Shaping a minibinder for a Pseudomonas FecR family protein

The surface this binder covers on its target, a FecR family protein from Pseudomonas, consists of two exposed strands, the loop between them and a neighboring helical patch rich in arginine. The 66-residue minibinder pairs one of its own strands with each of the two. All structures and binding outcomes here come from computation rather than experiment.

Target sequence: GRRRVELLRGAAALRVKRDALPFVVEAGEGRARVLGTEFEVRRGAGATRVTVLQGRVAVSAGTGAGAAEEVLGAGQQVGFADGKLGRPVAIDAAAALAWRQGWLSFYRRPLAEVLDELARYYPGRILLLDDALGRQPVSGSFRSDDPEAALKSLQAVLGYRQQILFGRLVVIR

Starting binder: MTPRLERSLDPNGVPLFTIYDEDDDVIVEIWYRGEDPPTGTPDATFRYDPDDGDYTVTLYDALDLQ

A model of the two together, with the target as the first chain:
């Protein structure tokens, strides 16, 4: 028997019981095959990422025989887009999956990426108007159930301009 | 017993989908939070084929598949 998960959109974290039969997550043109692991698959704008917390994950992208494959271990992440599989990189996987515990944890992440994650929990919109500011690295942890506190903390630490229009649109420059 | 999917929220309010095997043992736990930004409500469907023993879980935003 085959054990399969289809991820149509968004982010899923999986804890798969060790078994002799493989478990496969399909996300667009990419596949993550495991035998007993803890990992995340995230479909974003234009790209999908696989992050491994524990165990090993075989990630493939593309079609048919000869598709590229990378085997990831704990603390590794790979992205794929347009049928192309990137190179694995080292990351803080525990931080990447901390959202399961209500934490948004970042280690040296571009502010733009941090704000994208916060936008998931913020009831309005967040608009970043400064590309250089968006590349500034951020490390820290925030509660997902209080995104306003997170935005306030980021503004206080980084010193950027922040306006809230109509109580719902946060403009950062 | 037939393999099944259980829907729940974990203690932090994250949608959690748990798949049990025929012996009522956990096969996989799936935390699913949908898109960024959200477009609907995270949900899952589960299909088990007893003839070949295949399991398929589909994770989706409820607005996309209803």
């Amino acid at each position: 028997g085959r054990r399969r998960v289809e991820l149509l959109r968004g982010a899923a974290a999986l804890r798969v019981k060790r078994d002799a039969l493989p478990f496969v997550v399909e996300a667009g043109e990419g596949r993550a095959r495991v035998l007993g692991t803890e990992f995340e698959v995230r479909r974003g704008a234009g790209a999908t990422r696989v992050t491994v917390l524990q165990g090993r994950v075989a990630v493939s992208a593309g079609t048919g025989a000869g598709a590229a494959e990378e085997v990831l271990g704990a603390g590794q992440q790979v992205g794929f887009a347009d049928g192309k599989l990137g190179r694995p990189v080292a990351i803080d996987a525990a931080a990447a999956l901390a959202w399961r515990q209500g934490w948004l944890s970042f280690y040296r992440r571009p502010l733009a990426e941090v704000l994208d994650e916060l936008a998931r929990y913020y009831p309005g919109r967040i608009l970043l108007l400064d590309d250089a500011l968006g590349r500034q690295p951020v490390s820290g942890s925030f509660r997902s159930d209080d995104p306003e506190a997170a935005l306030k903390s980021l503004q206080a630490v980084l010193g950027y301009r922040q306006q809230i229009l109509f109580g719902r649109l946060v403009v950062i420059r | 017993m037939t393999p099944r999917l259980e829907r729940s929220l974990d203690p932090n309010g994250v949608p959690l989908f748990t798949i049990y095997d025929e012996d009522d043992d956990v096969i996989v736990e799936i935390w699913y939070r949908g898109e960024d930004p959200p477009t609907g409500t995270p949900d899952a469907t589960f299909r088990y084929d007893p003839d070949d023993g295949d399991y398929t879980v589909t994770l989706y935003d409820a607005l996309d598949l209803q």

Each variant is compared with its parent, the best design so far. Edited residues always belong to the binder, and the partners they touch belong to the target.

We begin with E29G and Y32E. Glu29 forms a salt bridge with target Arg15, while Tyr32 rests on Leu7, Ala11 and Ala12 and hydrogen-bonds to the Arg9 backbone. Good idea or bad idea? Bad idea; predicted binding drops. Gly29 keeps only its backbone bond, and Glu32 hardly reaches the target. Losing both a charge pair and a nonpolar contact probably explains the decline.

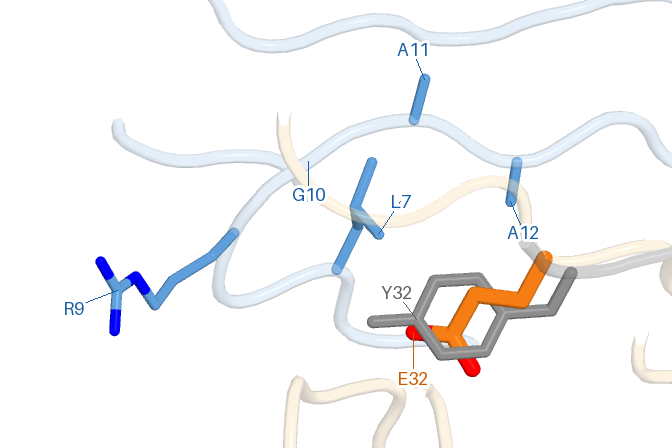
Y32E is shown with the old side chain gray, the new one orange, and target Leu7, Arg9, Ala11 and Ala12 blue. The close-ups each come from a single predicted structure, whose polar contacts are dashed; the text goes by what most predictions agree on, which may be fewer bonds.

Binder Asp25 grazes target Lys17, Ile27 pairs with that residue's backbone, and Glu29 holds Arg15. Should D25N, I27V and E29P go into an affinity-maturation round? No; they seem to undermine modelled binding. The Lys17 backbone bond and the Arg15 salt bridge both disappear. Proline still contacts Arg15, but it lacks an amide hydrogen and may distort the strand.

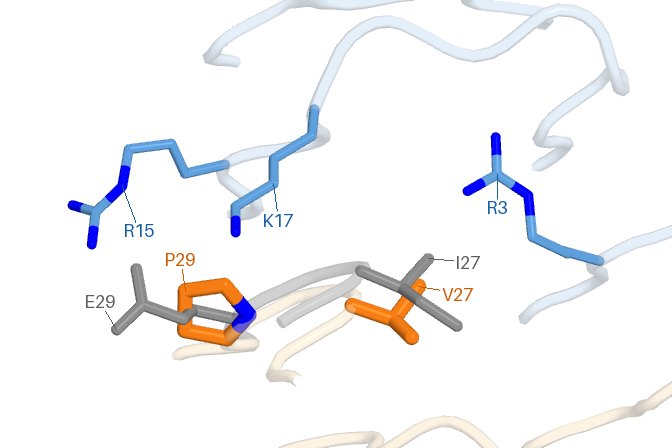
E29P and I27V are shown with target Arg3, Arg15 and Lys17.

Binder Trp31 lies against target Ala13, Arg15, Trp99 and Arg100, and Glu35 forms a salt bridge with Arg9. Does a variant with W31F and E35Q improve on the parent? No, predicted binding declines sharply. Phe31 keeps the same partners, while Gln35 leaves Arg9 for Tyr121 and Tyr122. The lost charge may contribute, but the contacts do not explain so large a fall.

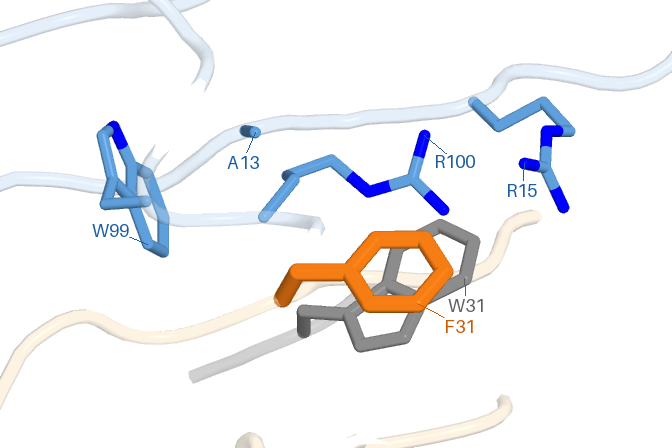
W31F is shown with target Ala13, Arg15, Trp99 and Arg100.

E35Y replaces the same glutamate, and Y55Q replaces a tyrosine that leans on target Arg3 and makes backbone bonds with Arg2 and Arg4. Is the pair expected to enhance or reduce affinity? It is expected to reduce it greatly. Tyr35 touches Arg9 without a salt bridge, Gln55 makes no lasting contact, and the binder shifts. Loosened strand pairing is a plausible cause.

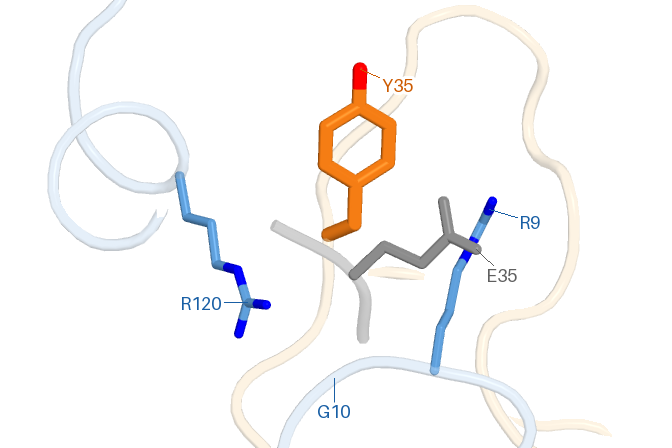
E35Y is shown with target Arg9, Gly10 and Arg120.

The parent is still the starting design, where Glu35 pairs with target Arg9 and Pro38 rests on Arg120. E35D with P38A would impair recognition: true? Not true; recognition is predicted to improve, and this variant becomes the parent. Asp35 touches Arg9 and Gly10 and forms a salt bridge with Arg120. Ala38 bonds to the Arg120 backbone and, along with binder Pro37, meets Tyr121. A shorter acid and a newly available backbone amide may together seat the loop better against the helix.

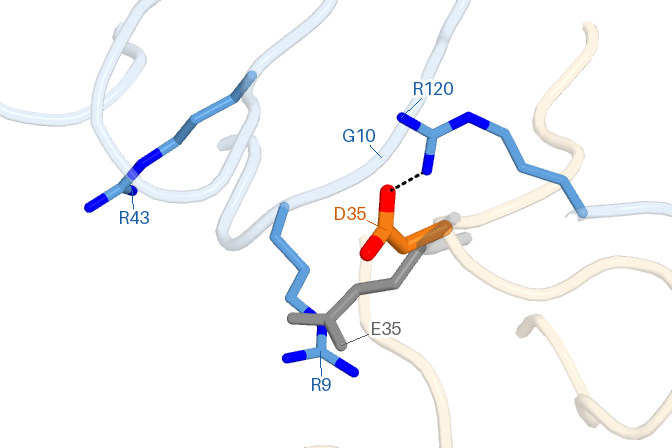
E35D is shown with target Arg9, Gly10, Arg43 and Arg120.

Binder Tyr32 covers target Leu7, Ala11 and Ala12, Gly34 bonds to the Ala11 backbone, and Tyr55 now touches Phe23 as well as Arg3. Do Y32I, G34D and Y55W cost us anything? Yes, some computed binding is lost. Trp55 adds contact with Arg4 and Val5, but Ile32 and Asp34 only skim the target, and binder Ala38 loses its bond to Arg120. The damage probably lies where the binder's strand turns into the loop.

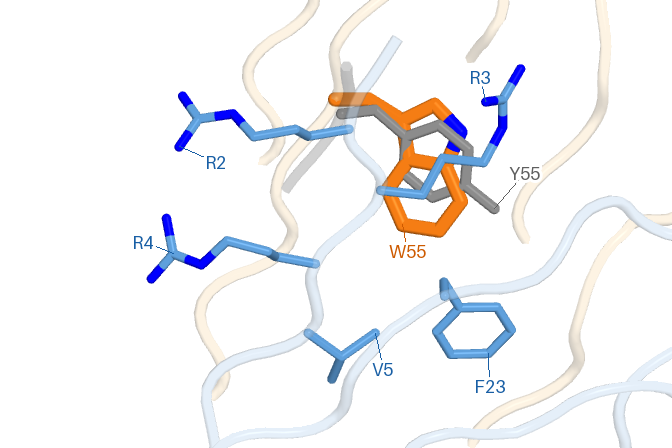
Y55W is shown with target Arg2, Arg3, Arg4, Val5 and Phe23.

Binder Glu29 and Asp35 form salt bridges with target Arg15 and Arg120, and Val57 sits against Val5. Are E29F, D35Q and V57L a good idea or a bad one? Neither, really; predicted binding holds steady, and the parent stays. Phe29 lies against Arg15, Gln35 bonds to the Gly10 backbone, and Leu57 keeps valine's contacts. The new interactions may offset the lost salt bridges.

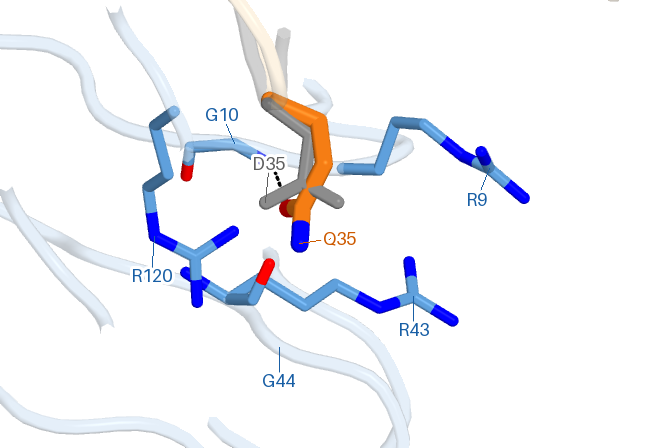
D35Q is shown with target Arg9, Gly10, Arg43 and Arg120.

Binder Val14 touches target Trp99 and Arg100, while Tyr55 pairs with Arg2 and Arg4. Should V14I and Y55Q be taken forward? No; they seem to undermine modelled binding severely. Ile14 retains only Trp99, Gln55 disengages, and the binder moves. Both variants carrying Y55Q shift this way, which casts suspicion on the glutamine, though neither tests it alone.

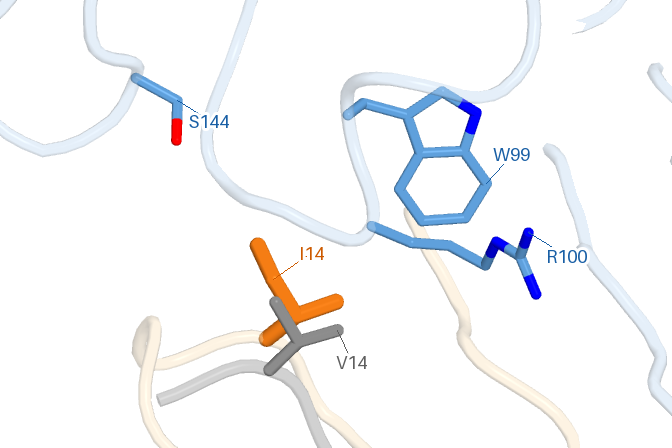
V14I is shown with target Trp99, Arg100 and Ser144.

Binder Ile30 fits against target Val5 and Leu14, and Asp35 touches Arg9, Gly10 and Arg120. Compared with the parent, does the version with I30F and D35E bind better? No, predicted binding declines. Phe30 adds Phe23, and Glu35 gives up Gly10 but bridges both arginines. These contacts offer no clear explanation, although the ring may crowd the space between the target's strands.

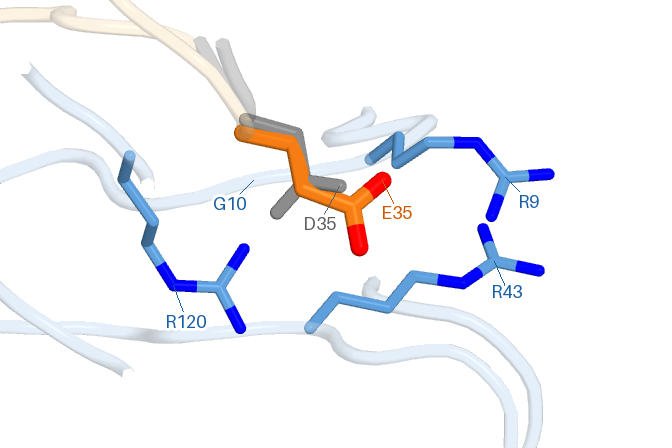
D35E is shown with target Arg9, Gly10, Arg43 and Arg120.

Binder Val26 brushes target Lys17, while Ala38 bonds to the Arg120 backbone and touches Tyr121. Would you expect V26W and A38R to raise or lower affinity? They are expected to do neither. Trp26 settles on Arg15 and Lys17, and Arg38 stretches along Tyr121, Tyr122 and Pro123 but loses the backbone bond. Gains and losses may cancel, and neither edit is kept.

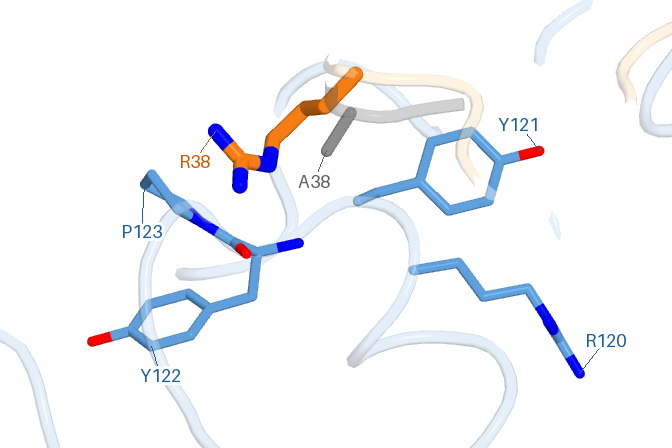
A38R is shown with target Arg120, Tyr121, Tyr122 and Pro123.

Binder Asn12 touches target Gln101, and Ile30 meets Val5 and Leu14. Is it true that N12Y with I30Y would impair recognition? True, and the predicted loss is large. Tyr12 stays on Gln101, and Tyr30 also reaches Phe23, but binder Val28 loses Leu14. A second setback with a ring at position 30 suggests limited room, and a hydroxyl may suit this nonpolar site poorly.

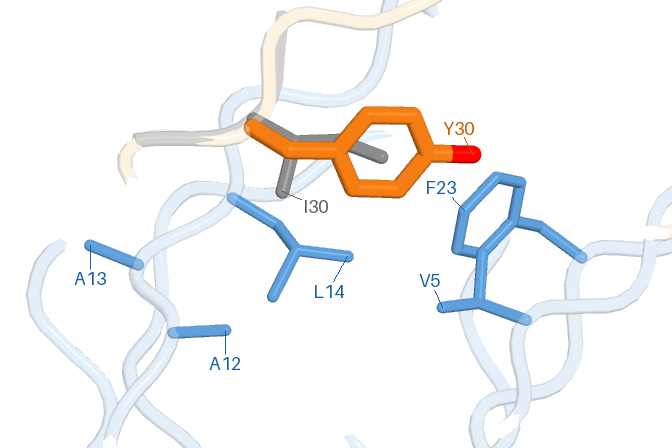
I30Y is shown with target Val5, Leu14 and Phe23.

Binder Asp10 scarcely reaches target Arg100, Asn12 touches Gln101, and Val28 nestles against Leu14, Val16 and Phe23. Is there a cost to D10E, N12L and V28A? No cost; computed binding holds, though the parent is retained. Glu10 has no stable partner, Leu12 moves to Gly102 and Asp145, and Ala28 keeps Val16 and Phe23. Binder Ile19 now meets Phe23, perhaps making up for the smaller side chain.

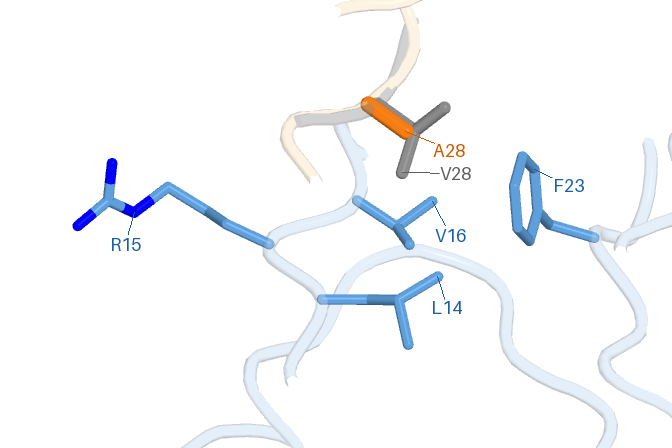
V28A is shown with target Leu14, Val16 and Phe23.

Binder Ile27 touches target Arg3 and pairs with Lys17, while Ala38 engages Arg120 and Tyr121. How about I27A with A38E, good idea or bad? Neither; predicted binding is about level, and the edits are set aside. Ala27 keeps its backbone bond, and Glu38 trades the Arg120 bond for contact with Pro123. At position 27, the backbone seems to matter more than the side chain.

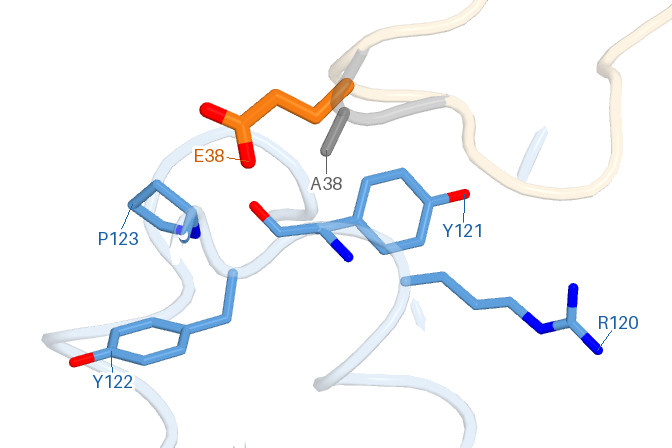
A38E is shown with target Arg120, Tyr121, Tyr122 and Pro123.

Binder Ile30 contacts target Val5 and Leu14, and Tyr55 contacts Arg3 and Phe23. Do I30V and Y55W belong in a maturation round? They are optional; modelled binding seems unaffected, and the parent stays. Val30 keeps only Leu14, and Trp55 preserves the backbone bonds to Arg2 and Arg4. With strand pairing intact, a little lost packing appears tolerable.

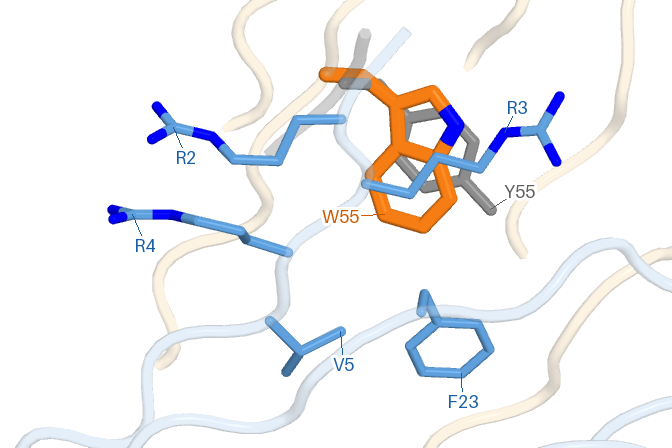
Y55W is shown with target Arg2, Arg3, Arg4, Val5 and Phe23.

Binder Asp25, Asp36 and Asp52 only graze target Lys17, Arg120 and Gly1, respectively. Does a variant with D25Q, D36E and D52Y outperform the parent? No, predicted binding is on a par, so it is not adopted. Tyr52 gains a backbone bond to Gly1, while the other two remain marginal. These loop positions probably contribute little.

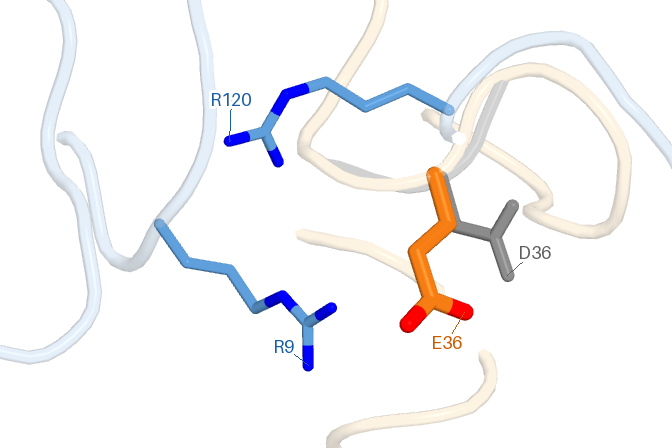
D36E is shown with target Arg9 and Arg120.

Binder Val28 faces target Leu14, Val16 and Phe23, Trp31 spans Ala13, Arg15, Trp99 and Arg100, and Tyr32 bonds to the Arg9 backbone. Are V28W, W31M and Y32W expected to enhance or reduce affinity? They are expected to reduce it greatly. Trp28 turns toward Arg3 and Val5, Met31 loses Arg15, and Trp32 lacks the hydrogen bond. Binder Leu59 also loses its backbone bond to Leu8, suggesting that added bulk disturbs the other paired strand, though no single edit can be blamed.

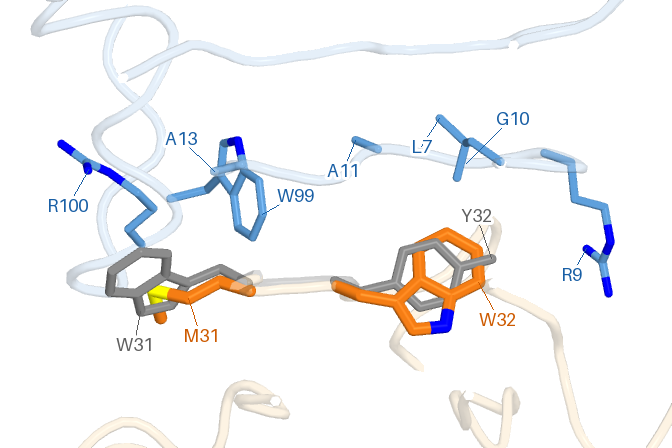
W31M and Y32W are shown with target Leu7, Arg9, Ala13, Trp99 and Arg100.

Binder Ile27 pairs with the backbone of target Lys17, and Glu29 forms a salt bridge with Arg15. I27V with E29D would impair recognition: true? Not true; predicted recognition stays steady, and the parent is unchanged. Both interactions survive, and Val27 adds Phe23. This makes I27V a less likely culprit in the earlier variant that also carried E29P.

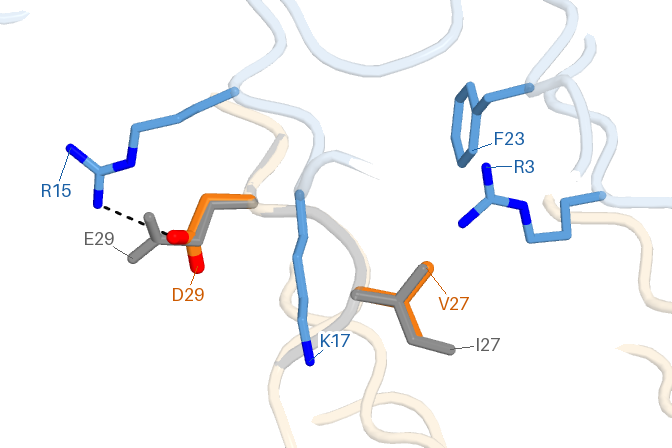
I27V and E29D are shown with target Arg3, Arg15, Lys17 and Phe23.

Binder Ile27 leans on target Arg3, and Thr56 lightly brushes Arg4. Do we pay anything for I27F and T56I? No; computed binding holds, without displacing the parent. Phe27 adds Val16, Asp19 and Phe23, and Ile56 meets Arg4 and Glu6. Binder Val28, Ile30 and Tyr32 each lose some packing, so contact may simply be redistributed.

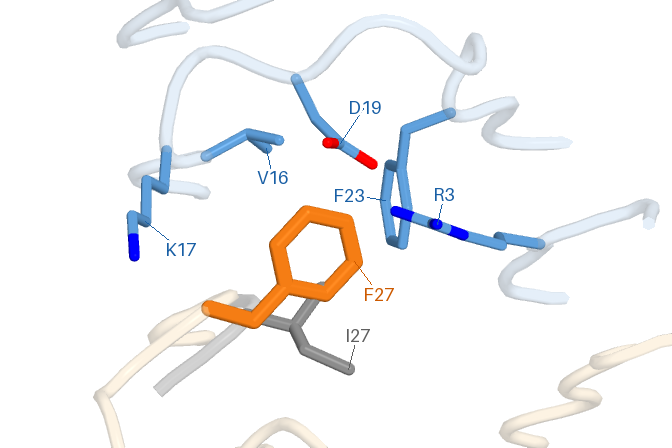
I27F is shown with target Arg3, Val16, Lys17, Asp19 and Phe23.

Binder Trp31 lies among target Ala13, Arg15, Trp99 and Arg100, Asp36 skims Arg120, and Tyr55 rests on Arg3 and Phe23. W31E, D36N and Y55I: good idea or bad idea? Good idea; predicted affinity rises, and all three are kept. Glu31 forms salt bridges with Arg15 and Arg100 while still touching Trp99. Asn36 stays marginal, and Ile55, a good strand former, keeps the backbone bonds to Arg2 and Arg4. The new charge pairing is a plausible reason, but the edits are not tested separately.

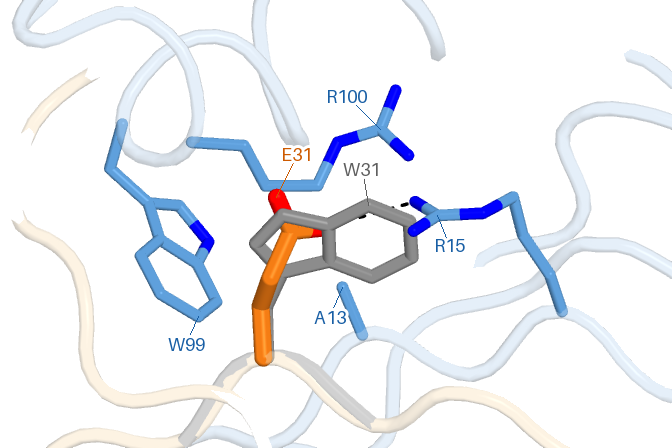
W31E is shown with target Ala13, Arg15, Trp99 and Arg100.

That variant is the best overall. It carries W31E, E35D, D36N, P38A and Y55I, and is predicted to bind far better than the starting design, with a confidently modelled interface.

Final binder: MTPRLERSLDPNGVPLFTIYDEDDDVIVEIEYRGDNPATGTPDATFRYDPDDGDITVTLYDALDLQ

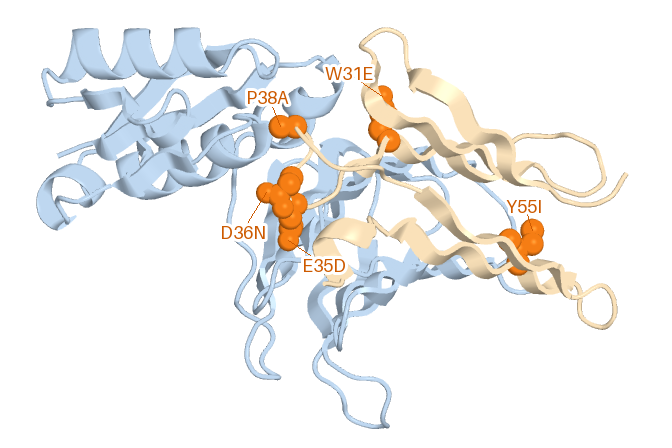
The final complex is shown with the target pale blue, the binder pale orange, and side chains that differ from the start as orange spheres.

What does this target want from a binder? The predictions favor backbone pairing along both exposed strands. Binder positions 27, 29, 31 and 33 pair with target Lys17, Arg15, Ala13 and Ala11, while positions 55, 57 and 59 pair with the stretch from Arg2 to Leu8. Between the strands, they favor compact nonpolar side chains at 28 and 30, and tyrosine at 32, where every replacement comes with a predicted loss. Position 55 accepts tyrosine, tryptophan or isoleucine.

Around that core, the predictions favor acids within reach of the target's arginines: Glu31 between Arg15 and Arg100, and Asp35 between Arg9 and Arg120, with Ala38 beside the helix. An acid at 29 suits Arg15 but appears replaceable, and positions 27, 36 and 38 tolerate variety.

Since edits always come in groups, the warnings are inferences. The predictions argue against proline within a paired strand, aromatic rings at 30, tryptophan at 28 and glutamine at 55, and they give little reward for extra contact at the rim.